# A minibinder and its interface with an SRPBCC family protein

The target is an SRPBCC family protein from Bacteroidota.

Target sequence: MTRIESKQVEIARSPQALYDFLQDMNNFQQLLPQDRISEWKSDGRSCSFKVQGAATIGLELAGGTPPHQVRMKATDRSPFPFTLDVFLEENGAGTKARQVFEADLNPFIKMMVESPLKNLFDHIADKMVTLHA

Starting binder sequence: SKLLKKFEQVLLKLKKNWEEFKAKGKSTDKEFDAWADEQIAEAKEDLQDVLIATGEAGDPAMEAEYERYIWIIIFIIFLYGVDLQNN

Co-folded model of the target and the binder:
Amino acid sequence: MTRIESKQVEIARSPQALYDFLQDMNNFQQLLPQDRISEWKSDGRSCSFKVQGAATIGLELAGGTPPHQVRMKATDRSPFPFTLDVFLEENGAGTKARQVFEADLNPFIKMMVESPLKNLFDHIADKMVTLHA
Amino acid sequence: SKLLKKFEQVLLKLKKNWEEFKAKGKSTDKEFDAWADEQIAEAKEDLQDVLIATGEAGDPAMEAEYERYIWIIIFIIFLYGVDLQNN
Repeated sequence: MTRIESKQVEIARSPQALYDFLQDMNNFQQLLPQDRISEWKSDGRSCSFKVQGAATIGLELAGGTPPHQVRMKATDRSPFPFTLDVFLEENGAGTKARQVFEADLNPFIKMMVESPLKNLFDHIADKMVTLHA
Repeated sequence: SKLLKKFEQVLLKLKKNWEEFKAKGKSTDKEFDAWADEQIAEAKEDLQDVLIATGEAGDPAMEAEYERYIWIIIFIIFLYGVDLQNN
């Protein structure tokens, strides 16, 4: 089991507001590196998109615990199963947010992706801060 | 399997090539994309050569495994591109 955590960030919105924001995958799109993805498609609760113009990623909302946890999981459009959780902790009127990615990766792939995946999730975290500033 | 072993070799080569690309300093998006296209093409050739050499070209299970390995390589290259923009 590979577990990768983002940095924790402080966001100037309540956990409920962020939970509601993340219930539409088109809002999640805004957190992704826009110039590195293409062919975005979503019905609101699931999505697919291409990276590097070629590889498809599929993702869907998979429950969680309102308003403190949003769970997303890989769809069949993705080449392996994974989950991405967003934890939303009360911080006064705002939120302390962090992300946890989990997947069962062979050790070689884990070694290759661990640092770059963390960088991606840290980027998503930074976008959450600036988008809700 | 021979395909898996080659895939691991391709990943190590990709990492080495990435470190060399980064060491040259700041790059444009077009320069990165050209580098990425070259890496993907080399990976496809290397893995296809193994399928041909083992007589497994055209086998649906082995072609599916090849496609999954190419997907992972492309995903890693995507992550490198994101990392380059965030540095």

Nothing here is measured in a lab: all structures and outcomes are computed predictions.

## Nonpolar contacts along the binder's three helices

Would the binder's I74Q variant be preferred over the starting design for engaging the target? No, neither is predicted to bind better. In helix 3, I74 rests against the target's Q52, A54 and A55, while the polar glutamine keeps only A55. Gains elsewhere, including a hydrogen bond from binder R68 to the backbone of target P79, may offset the loss. The start remains the running best.

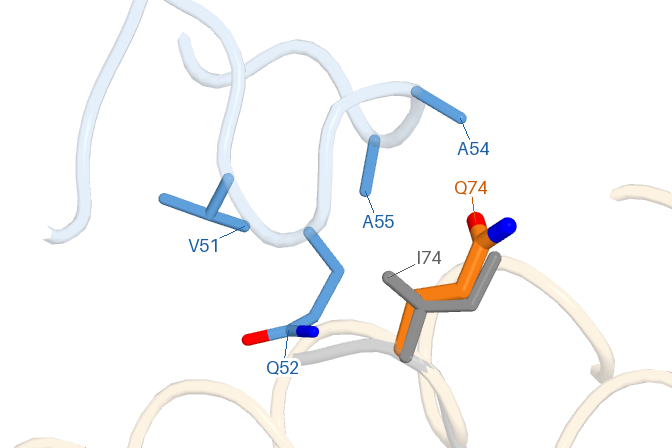
I74Q, with the old side chain in gray, the new one in orange, and target V51, Q52, A54 and A55 in blue. Each close-up shows one of several predicted models, with close polar atoms joined by dashes; the description keeps to bonds found in a majority of the models.

Does binding get worse or better with L12I? Most likely neither, according to the prediction, so L12 stays. Leucine and isoleucine both meet the target's F108 from this spot in helix 1. They are equal in size and similarly nonpolar, and the ring seems to accept either shape.

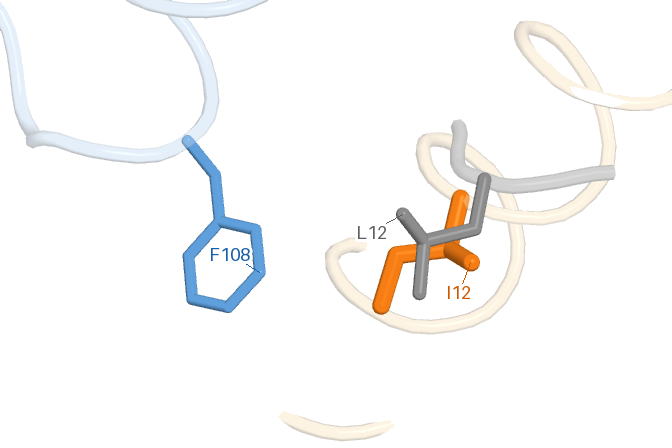
L12I beside target F108.

Does F78M reduce how well the binder holds onto the target? Yes, the predicted hold is reduced, and the mutation is dropped. From helix 3, F78 nestles among the target's P33, R36, I37 and V51. Methionine keeps V51 and reaches Q52 but gives up the other three. A slender, flexible chain probably fills this space less well than a broad ring.

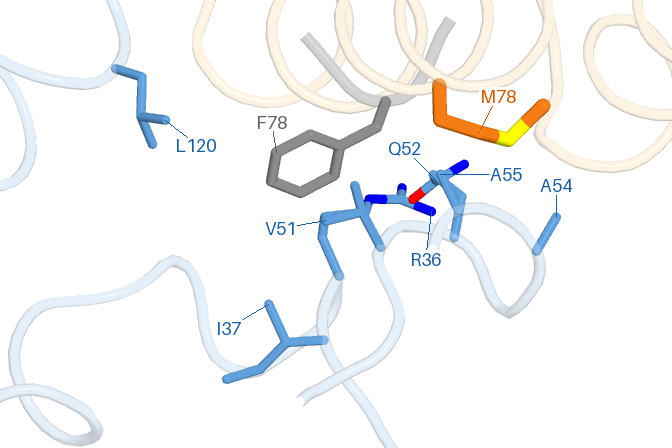
F78M among target R36, I37, V51 and Q52.

Is it true that F78W would cost the binder some of its binding? No, it gains predicted binding, and this variant becomes the running best. Tryptophan loses the target's P33 but retains R36, I37 and V51 and extends to I57 and L120. Its ring NH can also donate a hydrogen bond, which phenylalanine's ring cannot, and one forms with the backbone of target R36. Both the wider reach and that bond plausibly contribute.

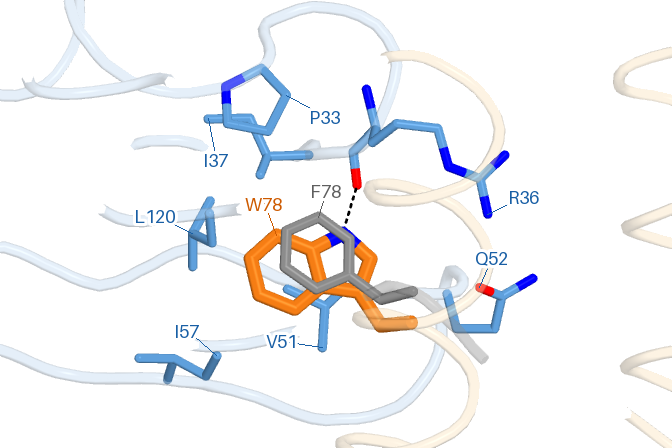
F78W with target P33, R36, I37, V51, I57 and L120.

Would F32N be preferred over the running best, which now carries W78? No, the two are predicted to bind about equally, and F32 stays. This helix 2 ring leans on the target's R36, whereas asparagine finds no lasting partner. The contact may be dispensable because binder W78 and V82 also lie against that arginine.

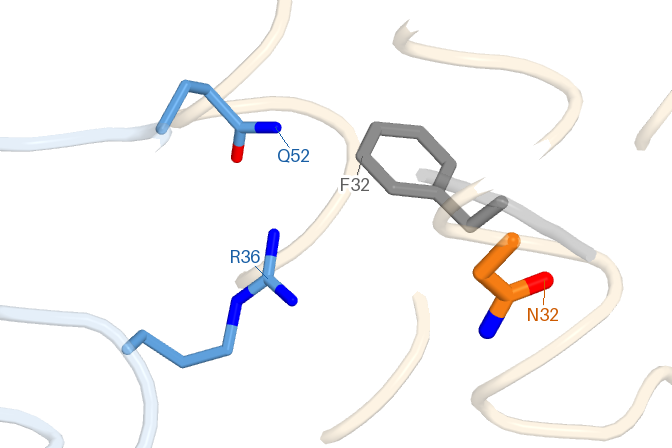
F32N near target R36 and Q52.

Is binding weaker or stronger with F7L? Most likely neither, as modelled, so F7 is retained. The helix 1 phenylalanine sits against the target's I109, which the smaller leucine only grazes. That suggests this contact carries little of the interface by itself.

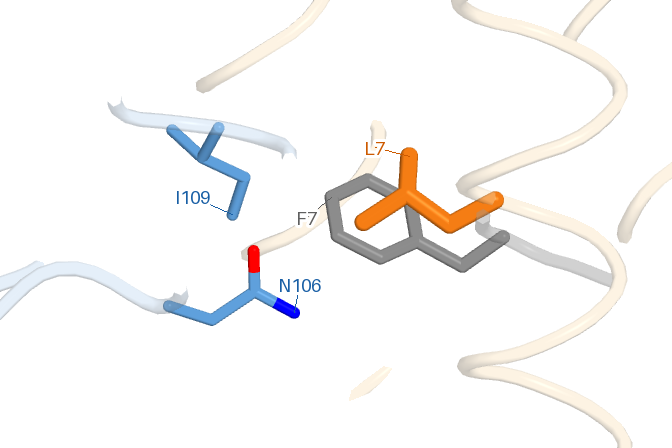
F7L near target N106 and I109.

Does W78T loosen the binder's hold? Yes, the hold is predicted to weaken, so W78 stays. Threonine touches only the target's V51, giving up R36, I37, I57 and L120 along with the backbone hydrogen bond. A salt bridge appears between binder D29 and target R36, as it does with F78M, but evidently cannot compensate. Taken together, the trials at position 78 suggest a site suited to a large aromatic ring.

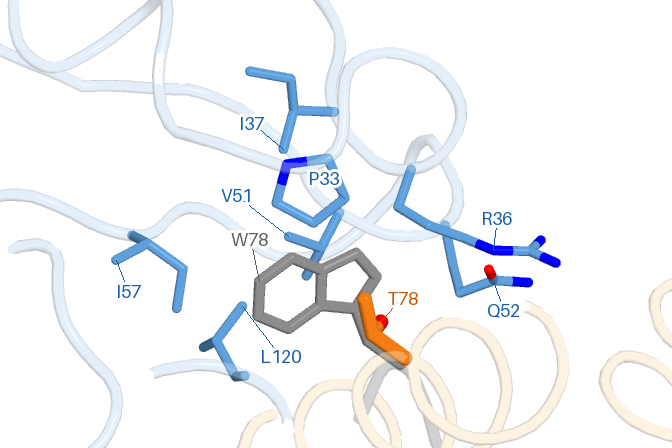
W78T with target R36, I37, V51, I57 and L120.

## The ends of helix 3 and the periphery

Is it true that D83Q would sacrifice some binding? No, predicted binding improves, and Q83 joins W78 in the running best. Near the end of helix 3, D83 touches and hydrogen-bonds to the target's N119. Glutamine, uncharged and one carbon longer, bonds to target S115 instead and lies along both P116 and N119. Binder N86 picks up a hydrogen bond to N119, and binder W71 adds contacts with target R77 and S78. The gain may come from engaging more of the target's helix.

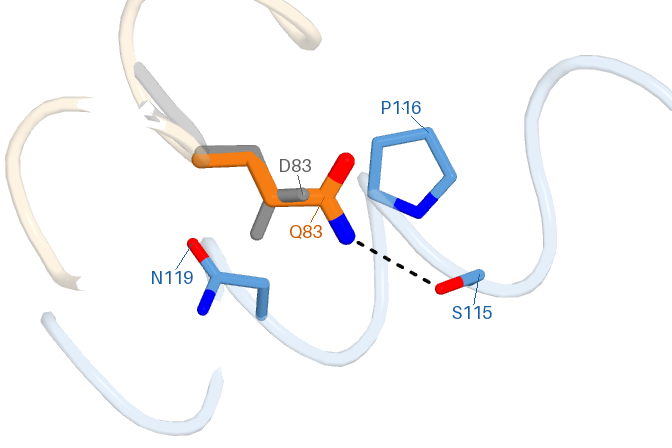
D83Q alongside target S115, P116 and N119.

Would R68D engage the target better than the running best? No, the running best is predicted to bind better and keeps R68. This helix 3 arginine donates a hydrogen bond to the backbone of the target's P79. Aspartate is short, negative and unable to donate that bond, and it makes no stable contact. Binder F75 also loses target P79, and binder Q83 loses target S115 and P116, so the cost may extend beyond one bond.

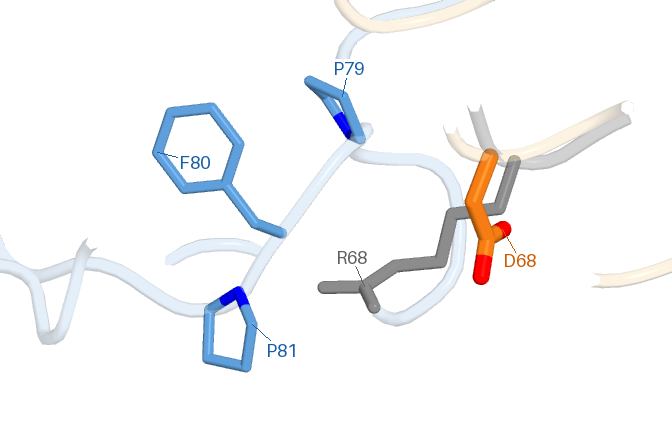
R68D beside target P79, F80 and P81.

Does M62A make binding worse or better? Most likely neither, by the prediction, and M62 stays. Neither side chain has a steady contact with the target from this part of helix 3, which probably explains the indifference. Contacts from binder L11 to target M112 and from binder L79 to target L120 lapse without evident cost.

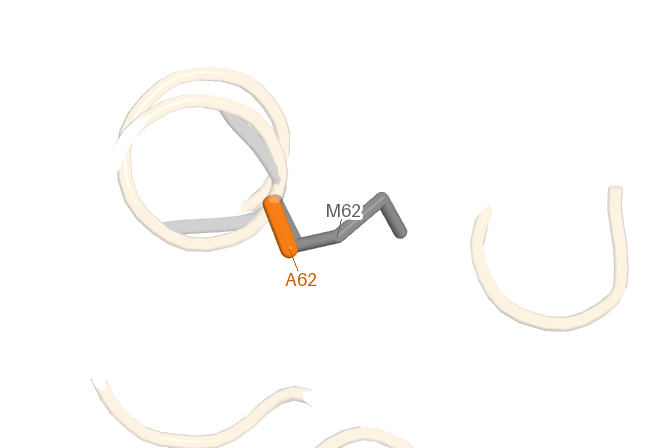
M62A, with no target residue close enough to draw.

Does K24A weaken the binder's grip? No, the modelled grip is unaffected, and the mutation is not carried forward. Lysine and alanine alike stay clear of the target at this helix 1 position, so removing the positive charge appears to take nothing from the interface.

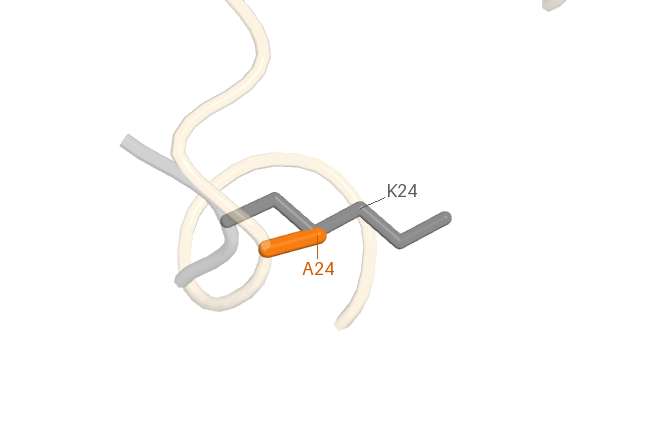
K24A, with no target residue near enough to show.

## The target-facing sides of helices 1 and 3

Is it true that I72E would cost some binding? No, predicted binding is retained, though without a gain, so I72 stays. The helix 3 isoleucine contacts the target's I109, and glutamate keeps that contact while adding F80. A charge beside nonpolar residues is often costly, but glutamate may lay its carbon stem against them and leave its tip in water.

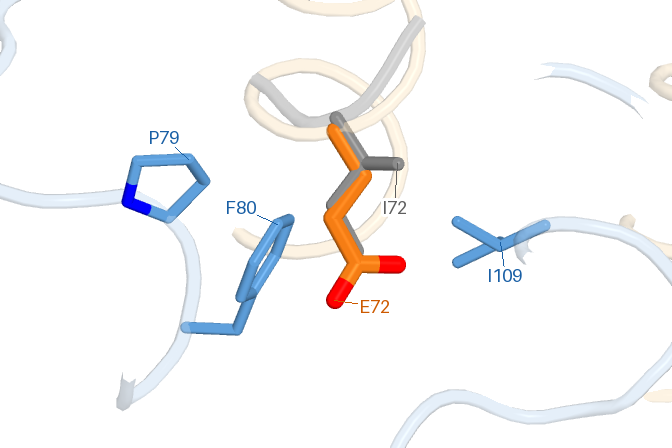
I72E near target P79, F80 and I109.

Would W71S be favored over the running best? No, neither has a predicted advantage, and W71 remains. From helix 3, the tryptophan spreads over the target's A55, T56, R77, S78 and P79 and hydrogen-bonds to the T56 backbone. Serine keeps only P79, and binder R68 and F75 both lose their contacts with that proline. The contacts do not explain why so much can go at no apparent cost.

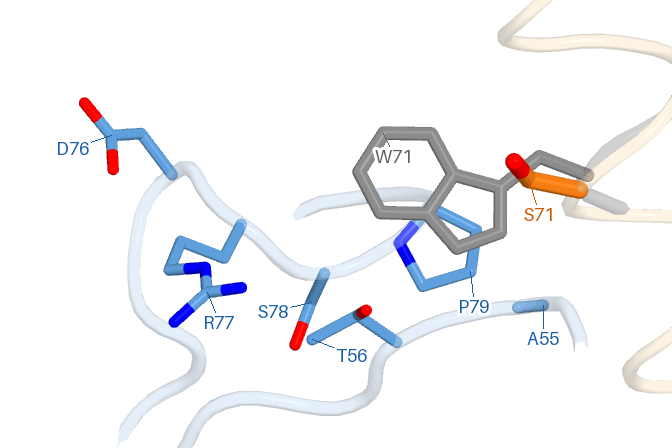
W71S with target A55, T56, R77, S78 and P79.

Does binding fall or rise with E8S? Most likely neither, as computed, so E8 is kept. Both glutamate and the much shorter serine touch the target's F108 from helix 1, which suggests that neither the length nor the negative charge is needed here.

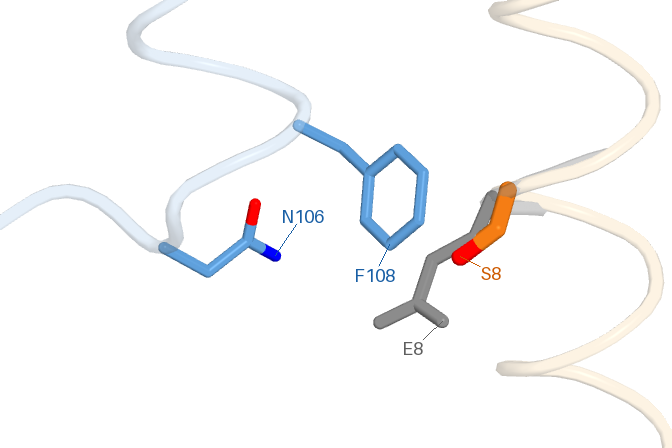
E8S beside target N106 and F108.

Does F75V reduce the binder's hold on the target? No, the predicted hold is about the same, and F75 stays. This helix 3 ring meets the target's I57, P79 and F80, while valine reaches only I57. Binder W78, whose contact with I57 comes and goes between variants, regains it here and may partly make up for the smaller side chain.

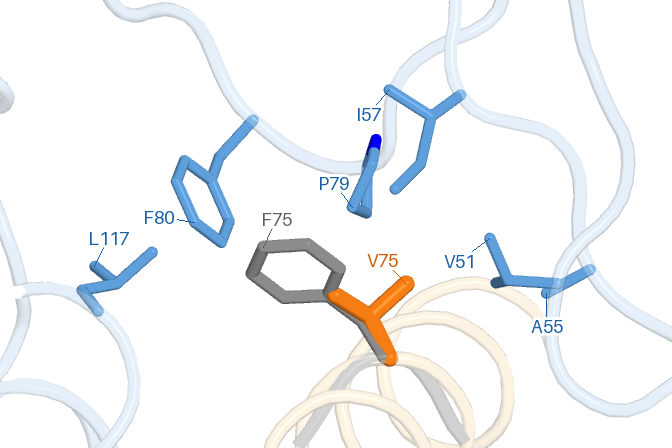
F75V near target I57, P79 and F80.

Is it true that L14M would give up some binding? No, modelled binding holds level, and L14 remains. Leucine and methionine each rest against the target's M112 from helix 1. Being nonpolar and of similar bulk, they probably do much the same job.

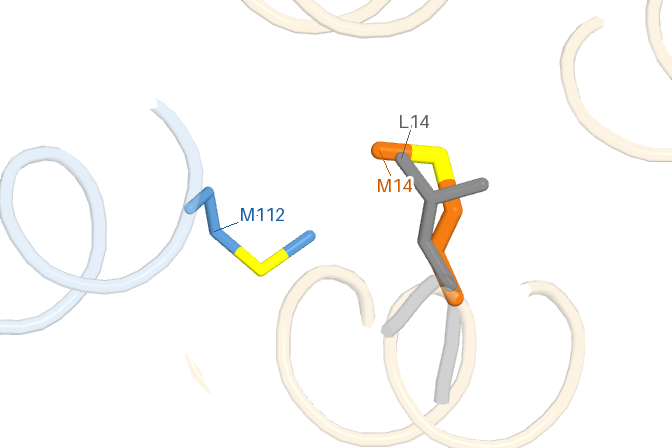
L14M beside target M112.

Would Y80L be preferred over the running best? Yes, it is predicted to bind better and becomes the running best. In helix 3, tyrosine and leucine both lie against the target's P116. No contact is gained, while binder L79 loses target L120 and binder N86 loses its hydrogen bond to target H123, so the contacts do not account for the improvement. Leucine's stronger preference for helices is one possible reason.

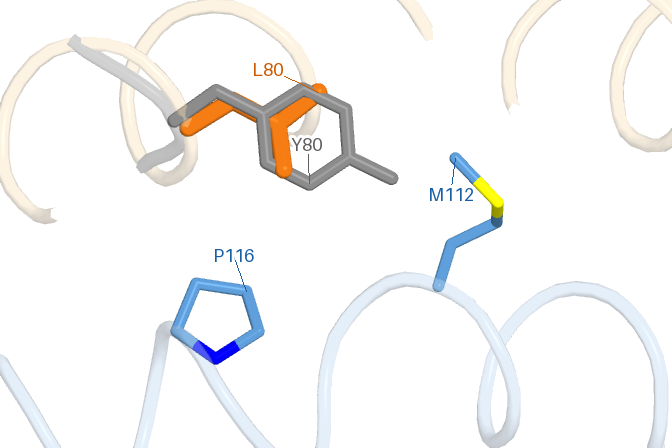
Y80L near target M112 and P116.

## The interface as a whole

The best design overall carries F78W, D83Q and Y80L. It is predicted to bind far better than the start, and its interface is modelled with confidence.

Final binder sequence: SKLLKKFEQVLLKLKKNWEEFKAKGKSTDKEFDAWADEQIAEAKEDLQDVLIATGEAGDPAMEAEYERYIWIIIFIIWLLGVQLQNN

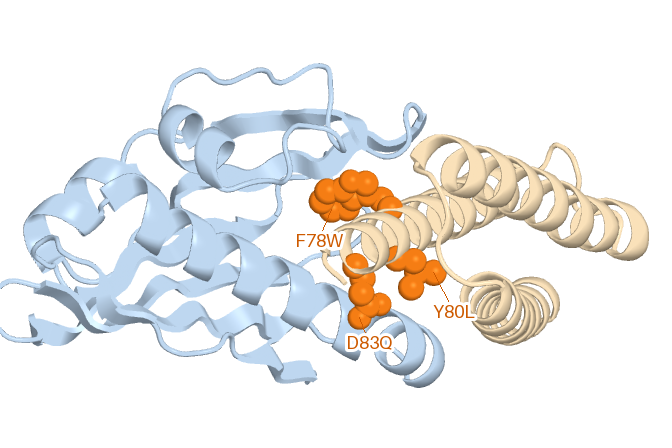
The final complex, with the target in pale blue, the binder in pale orange, and binder W78, L80 and Q83 as orange spheres.

The predictions favor a binder anchored by helix 3. Position 78 wants a large aromatic side chain, best of those tried a tryptophan, among the target's R36, I37, V51 and L120. Position 83 does better with neutral glutamine than with aspartate along target S115, P116 and N119, and position 80 with leucine than with tyrosine against target P116. At position 68, near target P79, arginine is favored over aspartate.

Helix 1 covers the target's nonpolar F108, I109, M111 and M112 and accepts each mutation tried there. Binder positions 32, 62, 71, 72, 74 and 75 also tolerate their mutations singly, though combinations are untested. What the predictions advise against is trading the ring at 78 for a slender or small side chain, or placing a short acidic one at 68.